# Mutating a minibinder against ribulose-phosphate 3-epimerase

The target, ribulose-phosphate 3-epimerase: MTYQERLERLQAVTSNAAQLSIGTLTGDMMHQGNDINILETAGVQLLHLDVMNGTVWPKISVGSGFLAGLKTNLLKDVHLLTSHCDKHVADFAAAGADIITIQIEECDDVAATLTSIREAGCIASAGIYPTTPIENLLPHLELCDVVFLLSIGPETGKTTYFDIVAERIKQLRATNPDIILAIDGAVKKDNVGELAALQPDLIVTGSAIFDGGDVAANISHMHTAIEQAS

The starting binder, 81 residues long: MVSADDLRESFGPLTSSELLKYKRRLNRALRTARAAKASPAEKRDPDDPLSPAGAIRDMYRAAYGSDDEAALEALDARFIN

This is the structural model for those sequences.
Amino acid sequence: MTYQERLERLQAVTSNAAQLSIGTLTGDMMHQGNDINILETAGVQLLHLDVMNGTVWPKISVGSGFLAGLKTNLLKDVHLLTSHCDKHVADFAAAGADIITIQIEECDDVAATLTSIREAGCIASAGIYPTTPIENLLPHLELCDVVFLLSIGPETGKTTYFDIVAERIKQLRATNPDIILAIDGAVKKDNVGELAALQPDLIVTGSAIFDGGDVAANISHMHTAIEQAS
Amino acid sequence: MVSADDLRESFGPLTSSELLKYKRRLNRALRTARAAKASPAEKRDPDDPLSPAGAIRDMYRAAYGSDDEAALEALDARFIN
């Protein structure tokens, strides 16, 4: 797919309601294809992939080789949670990423990195932790197709900052009404309805789906809560 | 929800990408207005870019490069409940 084809598909799937982007790494690591098939059958449109190498978050997840091996029609929503995330863009683009999110806190040259994502044919996305001043993002908005508004960061502990996310949605909608906004961090079955009421375009979760109970029922619950918040 | 086909009829000059972008904005504005129980006047405020009428005006400008008040009133009547 080209950049324009990817962007048009993302705009189409988000055009009626917020869409779940579901991470499977908290599911069955040895049977990821089964978990992905459940997502596809349930009508999920995006697969979220958190890429961690221990430098920002104390976890090591998966690399571009895992992404390259995926057999799915889901949009592949890649979140680079690494220091010097600009160094990984080319590998994940070549591996078949549709969206690449870089953290503005971890790039030396945010504008150059966002440009390189688009030039690689991917949807360019900037992530921002809740404790990072919004002013660090604003100069780059014309280079962003998507903004990921995080409710948590590596140093926030158990505190979640949904009030900051809500304020940032209002601010960004007022100046950039067409930008695609994602909520990421601490999304659960009991809060997804309130988050959908903020009218984001994407809502990211993994644990609400895979940390207990029936996976298909959890997805159905999340879809229903989003629909009812409309 | 406003469909892409209905928008294409009224906004023929828009590319597919532009039309999908504005479809998303208009449908979000309609959902937001419903959730807030917005009055007819609030929904039809074209100077509020987050209102349904504001989305329609910006879409019309993108398609035709103008502000035709009669055309905008007709489009508001067609797409805003």

The binder's second helix lies across two parts of the target: a helix and loop running from Gln4 to Asn16, and a patch that includes Arg173, Pro177, Asp178, Ile180, Gln199 and Asp201. From here on, residues are the binder's unless identified as the target's.

All structures and effects on binding are computed predictions, presumably sensible guesses but not measurements.

## Leu20Lys/Arg25Trp/Arg28Lys

Q: What do these three mutations along the second helix do?

A: The mutant greatly underperforms the start in silico. Originally, Leu20 rests against target Glu8 and Ala12, while Arg25 and Arg28 form salt bridges with target Asp178 and Asp201. The mutant cannot be placed reliably, and no single mutation can be blamed.

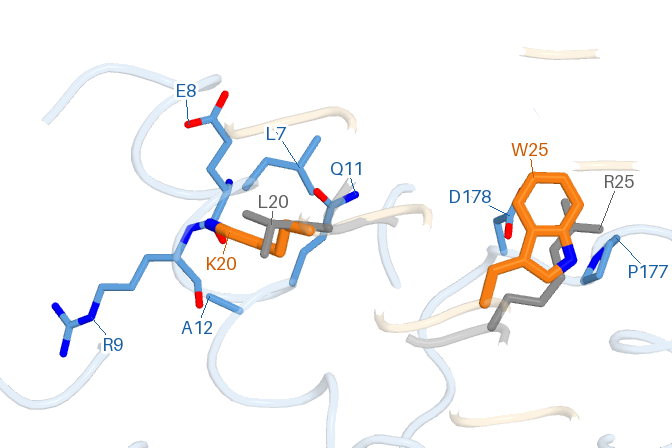
Leu20Lys and Arg25Trp overlaid on the earlier pose near target Glu8 and Asp178, with old side chains gray, new ones orange and target residues blue. Throughout, dashed lines are the polar contacts of just the one model drawn; only those that persist from model to model count as bonds in the text.

## Thr32Leu

Q: Does leucine in place of Thr32 matter?

A: In silico, it ties with the start, which stays. Threonine only grazes target Gln199, and the longer leucine settles against it without evident benefit.

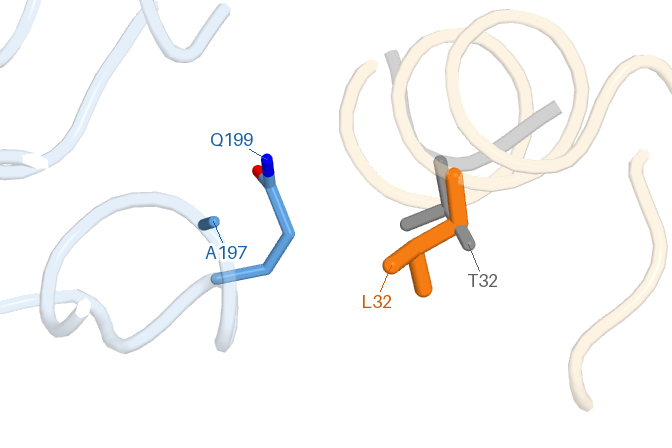
Thr32Leu beside target Ala197 and Gln199.

## Met1Lys/Arg24Glu/Arg25Gln

Q: What if Met1 becomes lysine, Arg24 acidic and Arg25 neutral?

A: This mutant underperforms badly in silico, with no dependable binding mode. Met1 originally touches target Asn16, and the arginines pair with target Asp201 and Asp178. Removing positive charge beside those aspartates may hurt, though the effects cannot be separated.

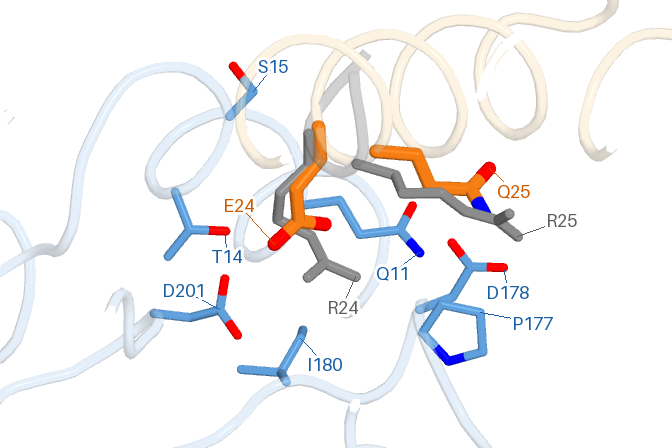
Arg24Glu and Arg25Gln overlaid on the earlier pose near target Asp178 and Asp201.

## Leu20Ala

Q: How does trimming Leu20 to alanine fare?

A: It underperforms the start in silico. Alanine keeps target Ala12 and exchanges target Glu8 for Gln11. Ser17 and Lys23 lose hydrogen bonds and Arg25 its salt bridge, suggesting that the helix sits differently.

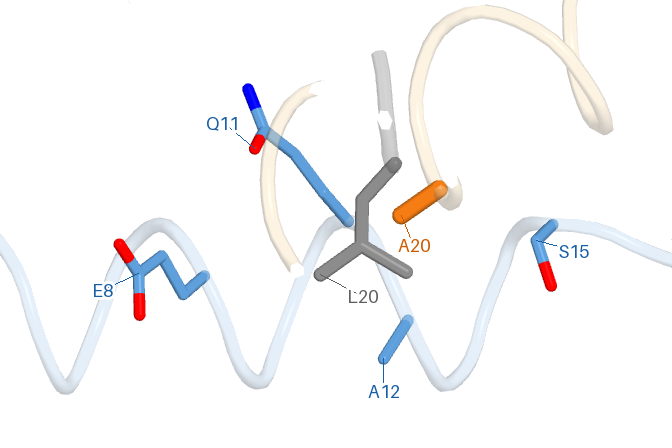
Leu20Ala among target Glu8, Gln11 and Ala12.

## Ala36Asp

Q: What about an aspartate at position 36?

A: Performance in silico is about level, and the mutation is not kept. Neither side chain makes lasting contact with the target, which probably explains the indifference.

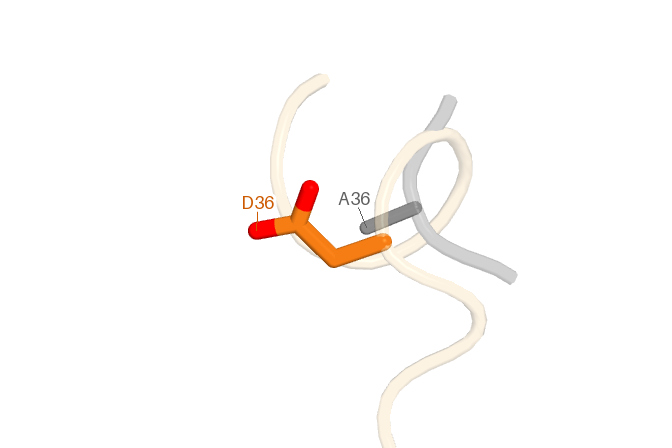
Ala36Asp, with no target residue near enough to draw.

## Arg24Tyr

Q: What happens when tyrosine replaces Arg24?

A: The mutant underperforms by a wide margin in silico. Arginine lies against target Thr14, Ser15 and Ile180, bonds to the backbone of target Asp178 and pairs with target Asp201. Tyrosine cannot form that salt bridge, but without a trustworthy pose the cause remains open.

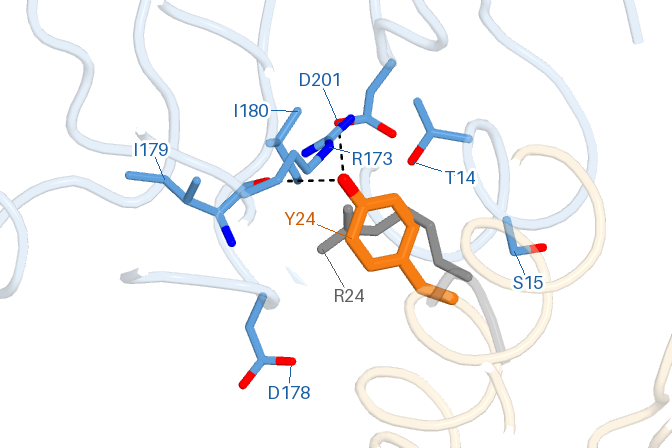
Arg24Tyr near target Thr14, Ile180 and Asp201.

## Lys23Ala

Q: What comes of shortening Lys23 to alanine?

A: The mutant roughly matches the start in silico and is set aside. The lysine's hydrogen bonds to target Ser15 and Asn16 disappear, so they seem dispensable, or are offset by new contacts from Leu20 and Arg24.

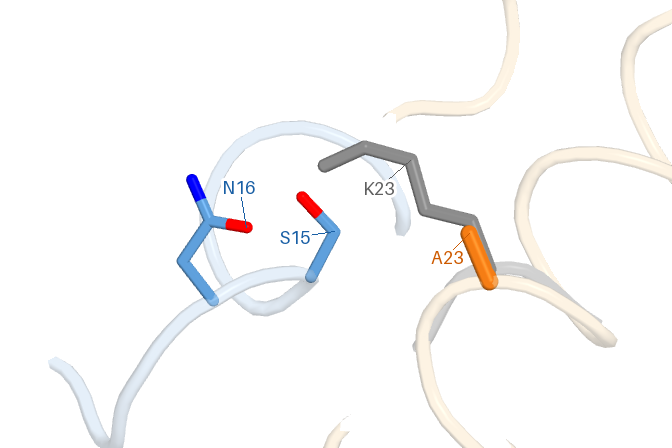
Lys23Ala beside target Ser15 and Asn16.

## Ala4Asp/Arg24Phe/Thr32Leu

Q: How do aspartate at 4, phenylalanine at 24 and leucine at 32 do together?

A: They outperform the start in silico, giving a new best design so far. Phe24 gives up arginine's polar bonds but still covers target Thr14, Ser15 and Ile180, without putting positive charge near target Arg173. Leu32 meets target Gln199, Asp4 makes no stable contact, and Arg28 gains a hydrogen bond to the backbone of target Ile179. Phe24 is a plausible contributor, but this mutant does not isolate it.

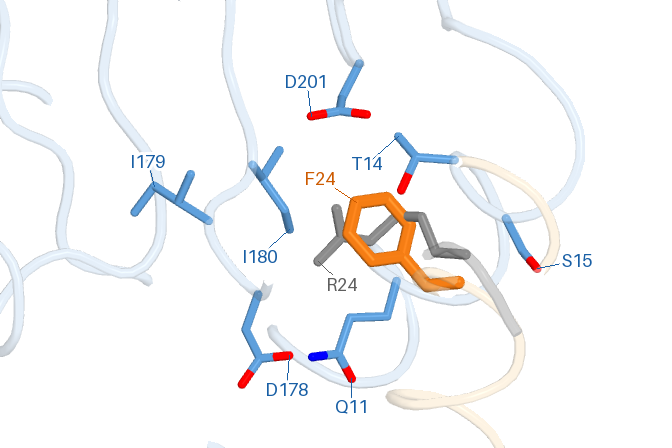
Arg24Phe among target Thr14, Ser15 and Ile180.

## Leu20Ala alongside Phe24

Q: What does Leu20Ala do in this new background?

A: Here it outperforms the best design so far in silico and is kept. Ala20 touches target Glu8, while Ser16 and Ser17 gain hydrogen bonds to target Glu8 and, for Ser17, target Gln4. The smaller residue may let this end of the helix settle. The same mutation has opposite predicted effects in two backgrounds.

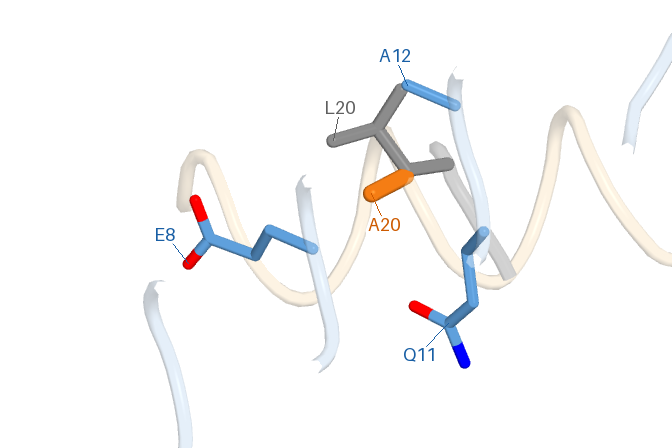
Leu20Ala near target Glu8, Gln11 and Ala12.

## Asn27Leu

Q: What if polar Asn27 becomes leucine?

A: In silico the mutant outperforms the best design so far and replaces it. A hydrogen bond to target Asn16 gives way to packing against target Ser15, and Arg28 now presses on target Asp201. Nonpolar contact perhaps pays more here than a bond that competes with water, even though Ser16 and Ser17 also lose hydrogen bonds.

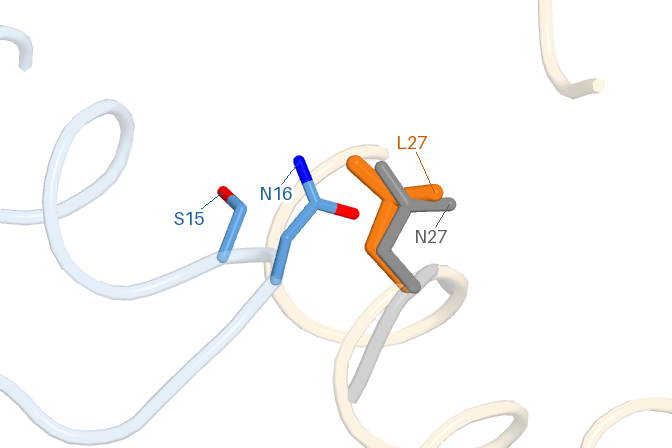
Asn27Leu beside target Ser15 and Asn16.

## Ser17Gln/Lys21Gln/Leu27Tyr

Q: How about glutamines at 17 and 21, with tyrosine at 27?

A: The combination heavily underperforms in silico. Positions 17 and 27 still touch target Gln4 and Ser15, but position 21 loses its salt bridge to target Asp178. That loss is a reasonable suspect, although the other mutations may contribute.

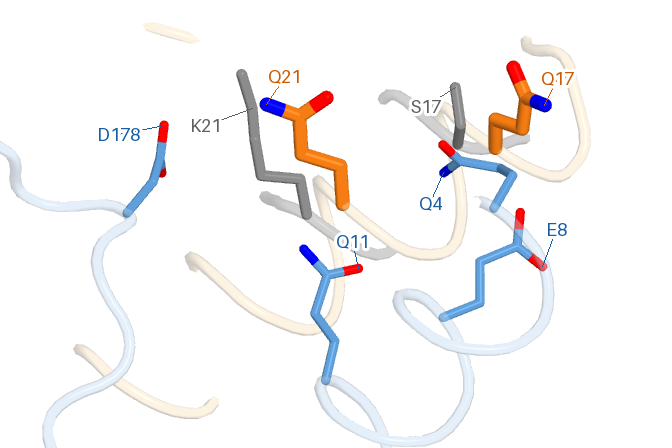
Ser17Gln and Lys21Gln near target Gln4 and Asp178.

## Phe24Leu

Q: What follows from exchanging Phe24 for leucine?

A: It underperforms severely in silico. Leucine touches the same target residues, Gln11, Thr14, Ser15 and Ile180, yet Arg28 loses its packing against target Asp201 and Arg31 its salt bridge there. The ring's shape may help position those arginines.

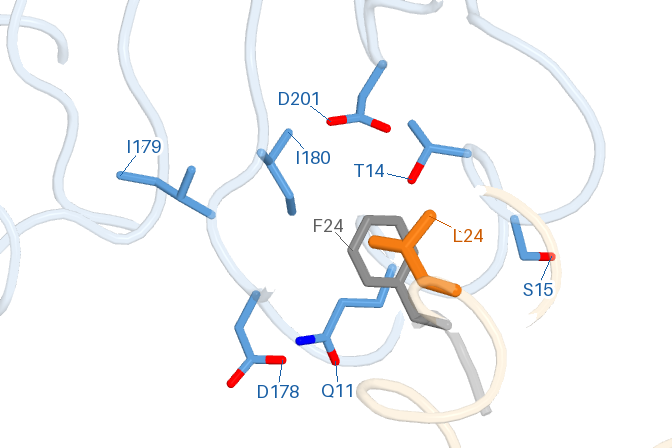
Phe24Leu among target Gln11, Thr14, Ser15 and Ile180.

## Leu50Ala

Q: Does it matter if Leu50, in a loop, becomes alanine?

A: The two are on a par in silico, and leucine stays. Packing against target Arg173 and Pro177 largely vanishes, possibly balanced by new contacts from Arg31 and Ala35.

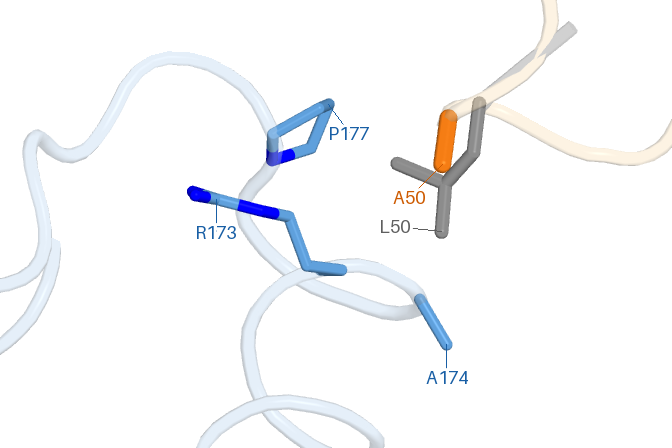
Leu50Ala near target Arg173, Ala174 and Pro177.

## Ser17Tyr

Q: What does tyrosine do in place of Ser17?

A: This mutant underperforms the best design so far in silico. Tyrosine keeps target Gln4 and adds target Leu7 and Glu8, but Lys21 no longer lies against target Asp178. Bulk here may disturb the neighboring turn.

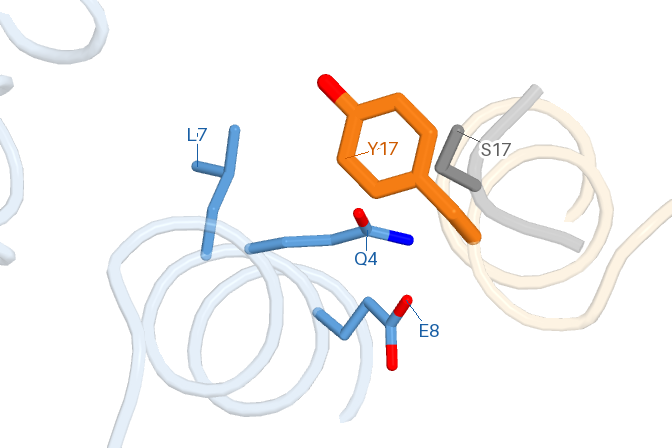
Ser17Tyr beside target Gln4, Leu7 and Glu8.

## Phe24Tyr

Q: What if the ring of Phe24 gains a hydroxyl?

A: Tyrosine underperforms phenylalanine in silico. The ring loses contact with target Thr14, Arg28 its packing against target Asp201, and Arg31 its hydrogen bond to target Gln199. The hydroxyl seems to fit poorly.

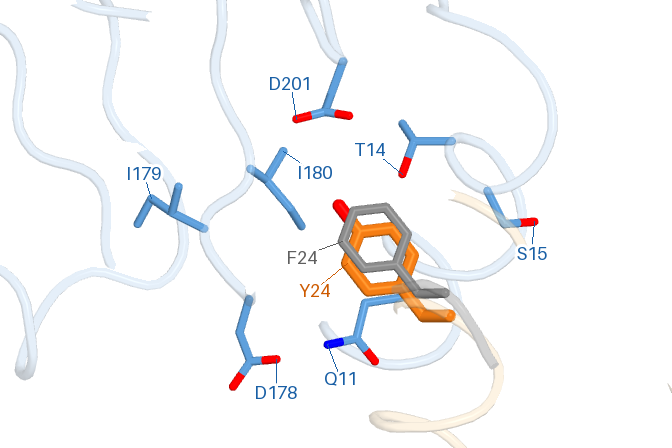
Phe24Tyr among target Thr14, Ser15 and Ile180.

## Phe24Pro

Q: And proline at the same position?

A: In silico it underperforms drastically, and no convincing complex emerges. Proline probably both distorts the helix and falls short of the surface that phenylalanine covers.

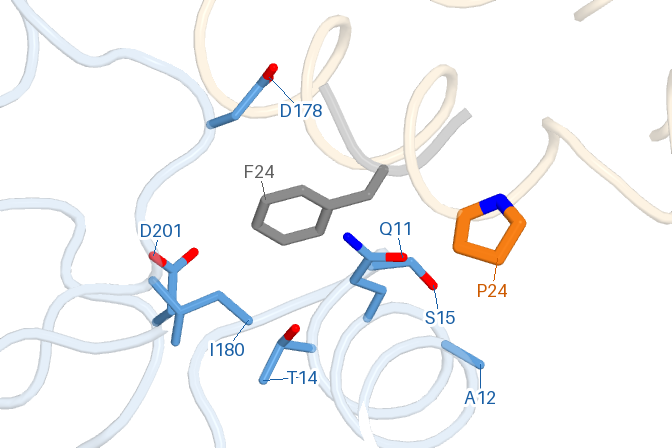
Phe24Pro near target Gln11, Ser15 and Ile180.

## Arg28Trp

Q: How does tryptophan compare with Arg28?

A: It underperforms sharply in silico and leaves the binder's placement uncertain. Although close to positive target Arg173, arginine pairs with target Asp201 and bonds to the backbone of target Pro177 and Ile179. A bulky, neutral ring presumably cannot reproduce that network.

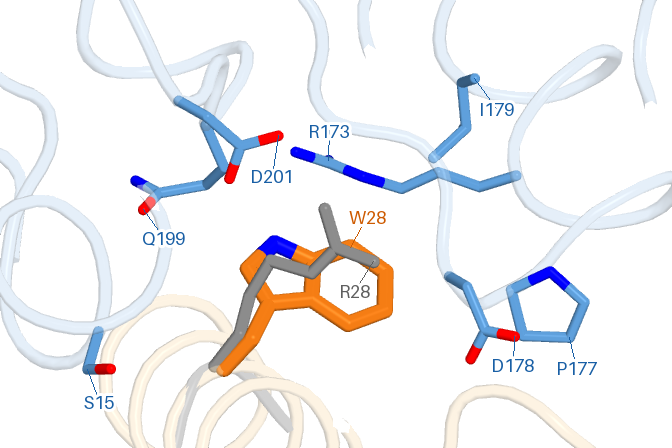
Arg28Trp overlaid on the earlier pose near target Pro177, Ile179 and Asp201.

## Arg34Leu

Q: What happens when Arg34 becomes leucine?

A: The mutant underperforms in silico. Arginine only brushes target Asn16 and Ser230, and leucine has no lasting partner. Ser17 and Arg28 lose some packing, but the local contacts do not explain the result.

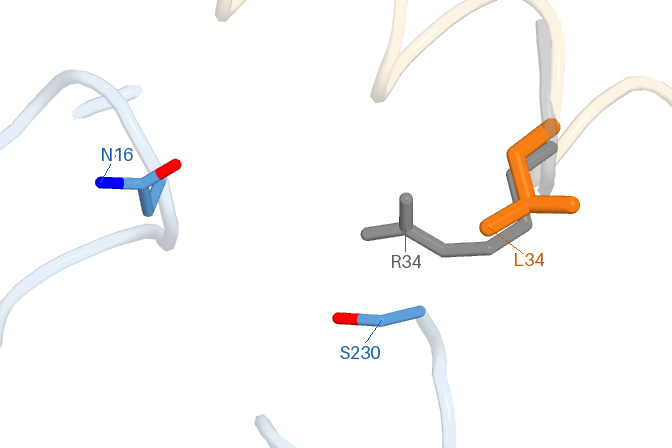
Arg34Leu near target Asn16 and Ser230.

## What the target wants

The overall best carries Ala4Asp/Leu20Ala/Arg24Phe/Asn27Leu/Thr32Leu. It far outperforms the start in silico, and its interface is predicted with confidence.

Its sequence: MVSDDDLRESFGPLTSSELAKYKFRLLRALRLARAAKASPAEKRDPDDPLSPAGAIRDMYRAAYGSDDEAALEALDARFIN

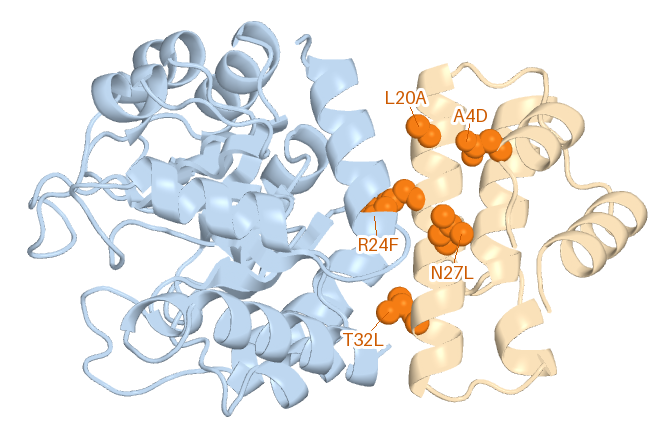
The final complex, with the target pale blue, the binder pale orange and the side chains that differ from the start as orange spheres.

The predictions favor a helix that combines nonpolar packing with well-placed positive charges. Phe24 covers target Gln11, Thr14, Ser15 and Ile180, and Leu27 adjoins target Ser15. Lys21 and Arg25 pair with target Asp178, while Arg28 and Arg31 pair with target Asp201. Small residues suit the start of the helix: serine at 17 and, once Ala4Asp/Arg24Phe/Thr32Leu is present, alanine at 20. Positions 23, 32, 36 and 50 tolerate the single mutations tried.

For predicted binding, avoid leucine, tyrosine or proline at 24, tryptophan at 28, tyrosine at 17 and leucine at 34, and be wary of combinations that remove the positive charges facing the target's two aspartates.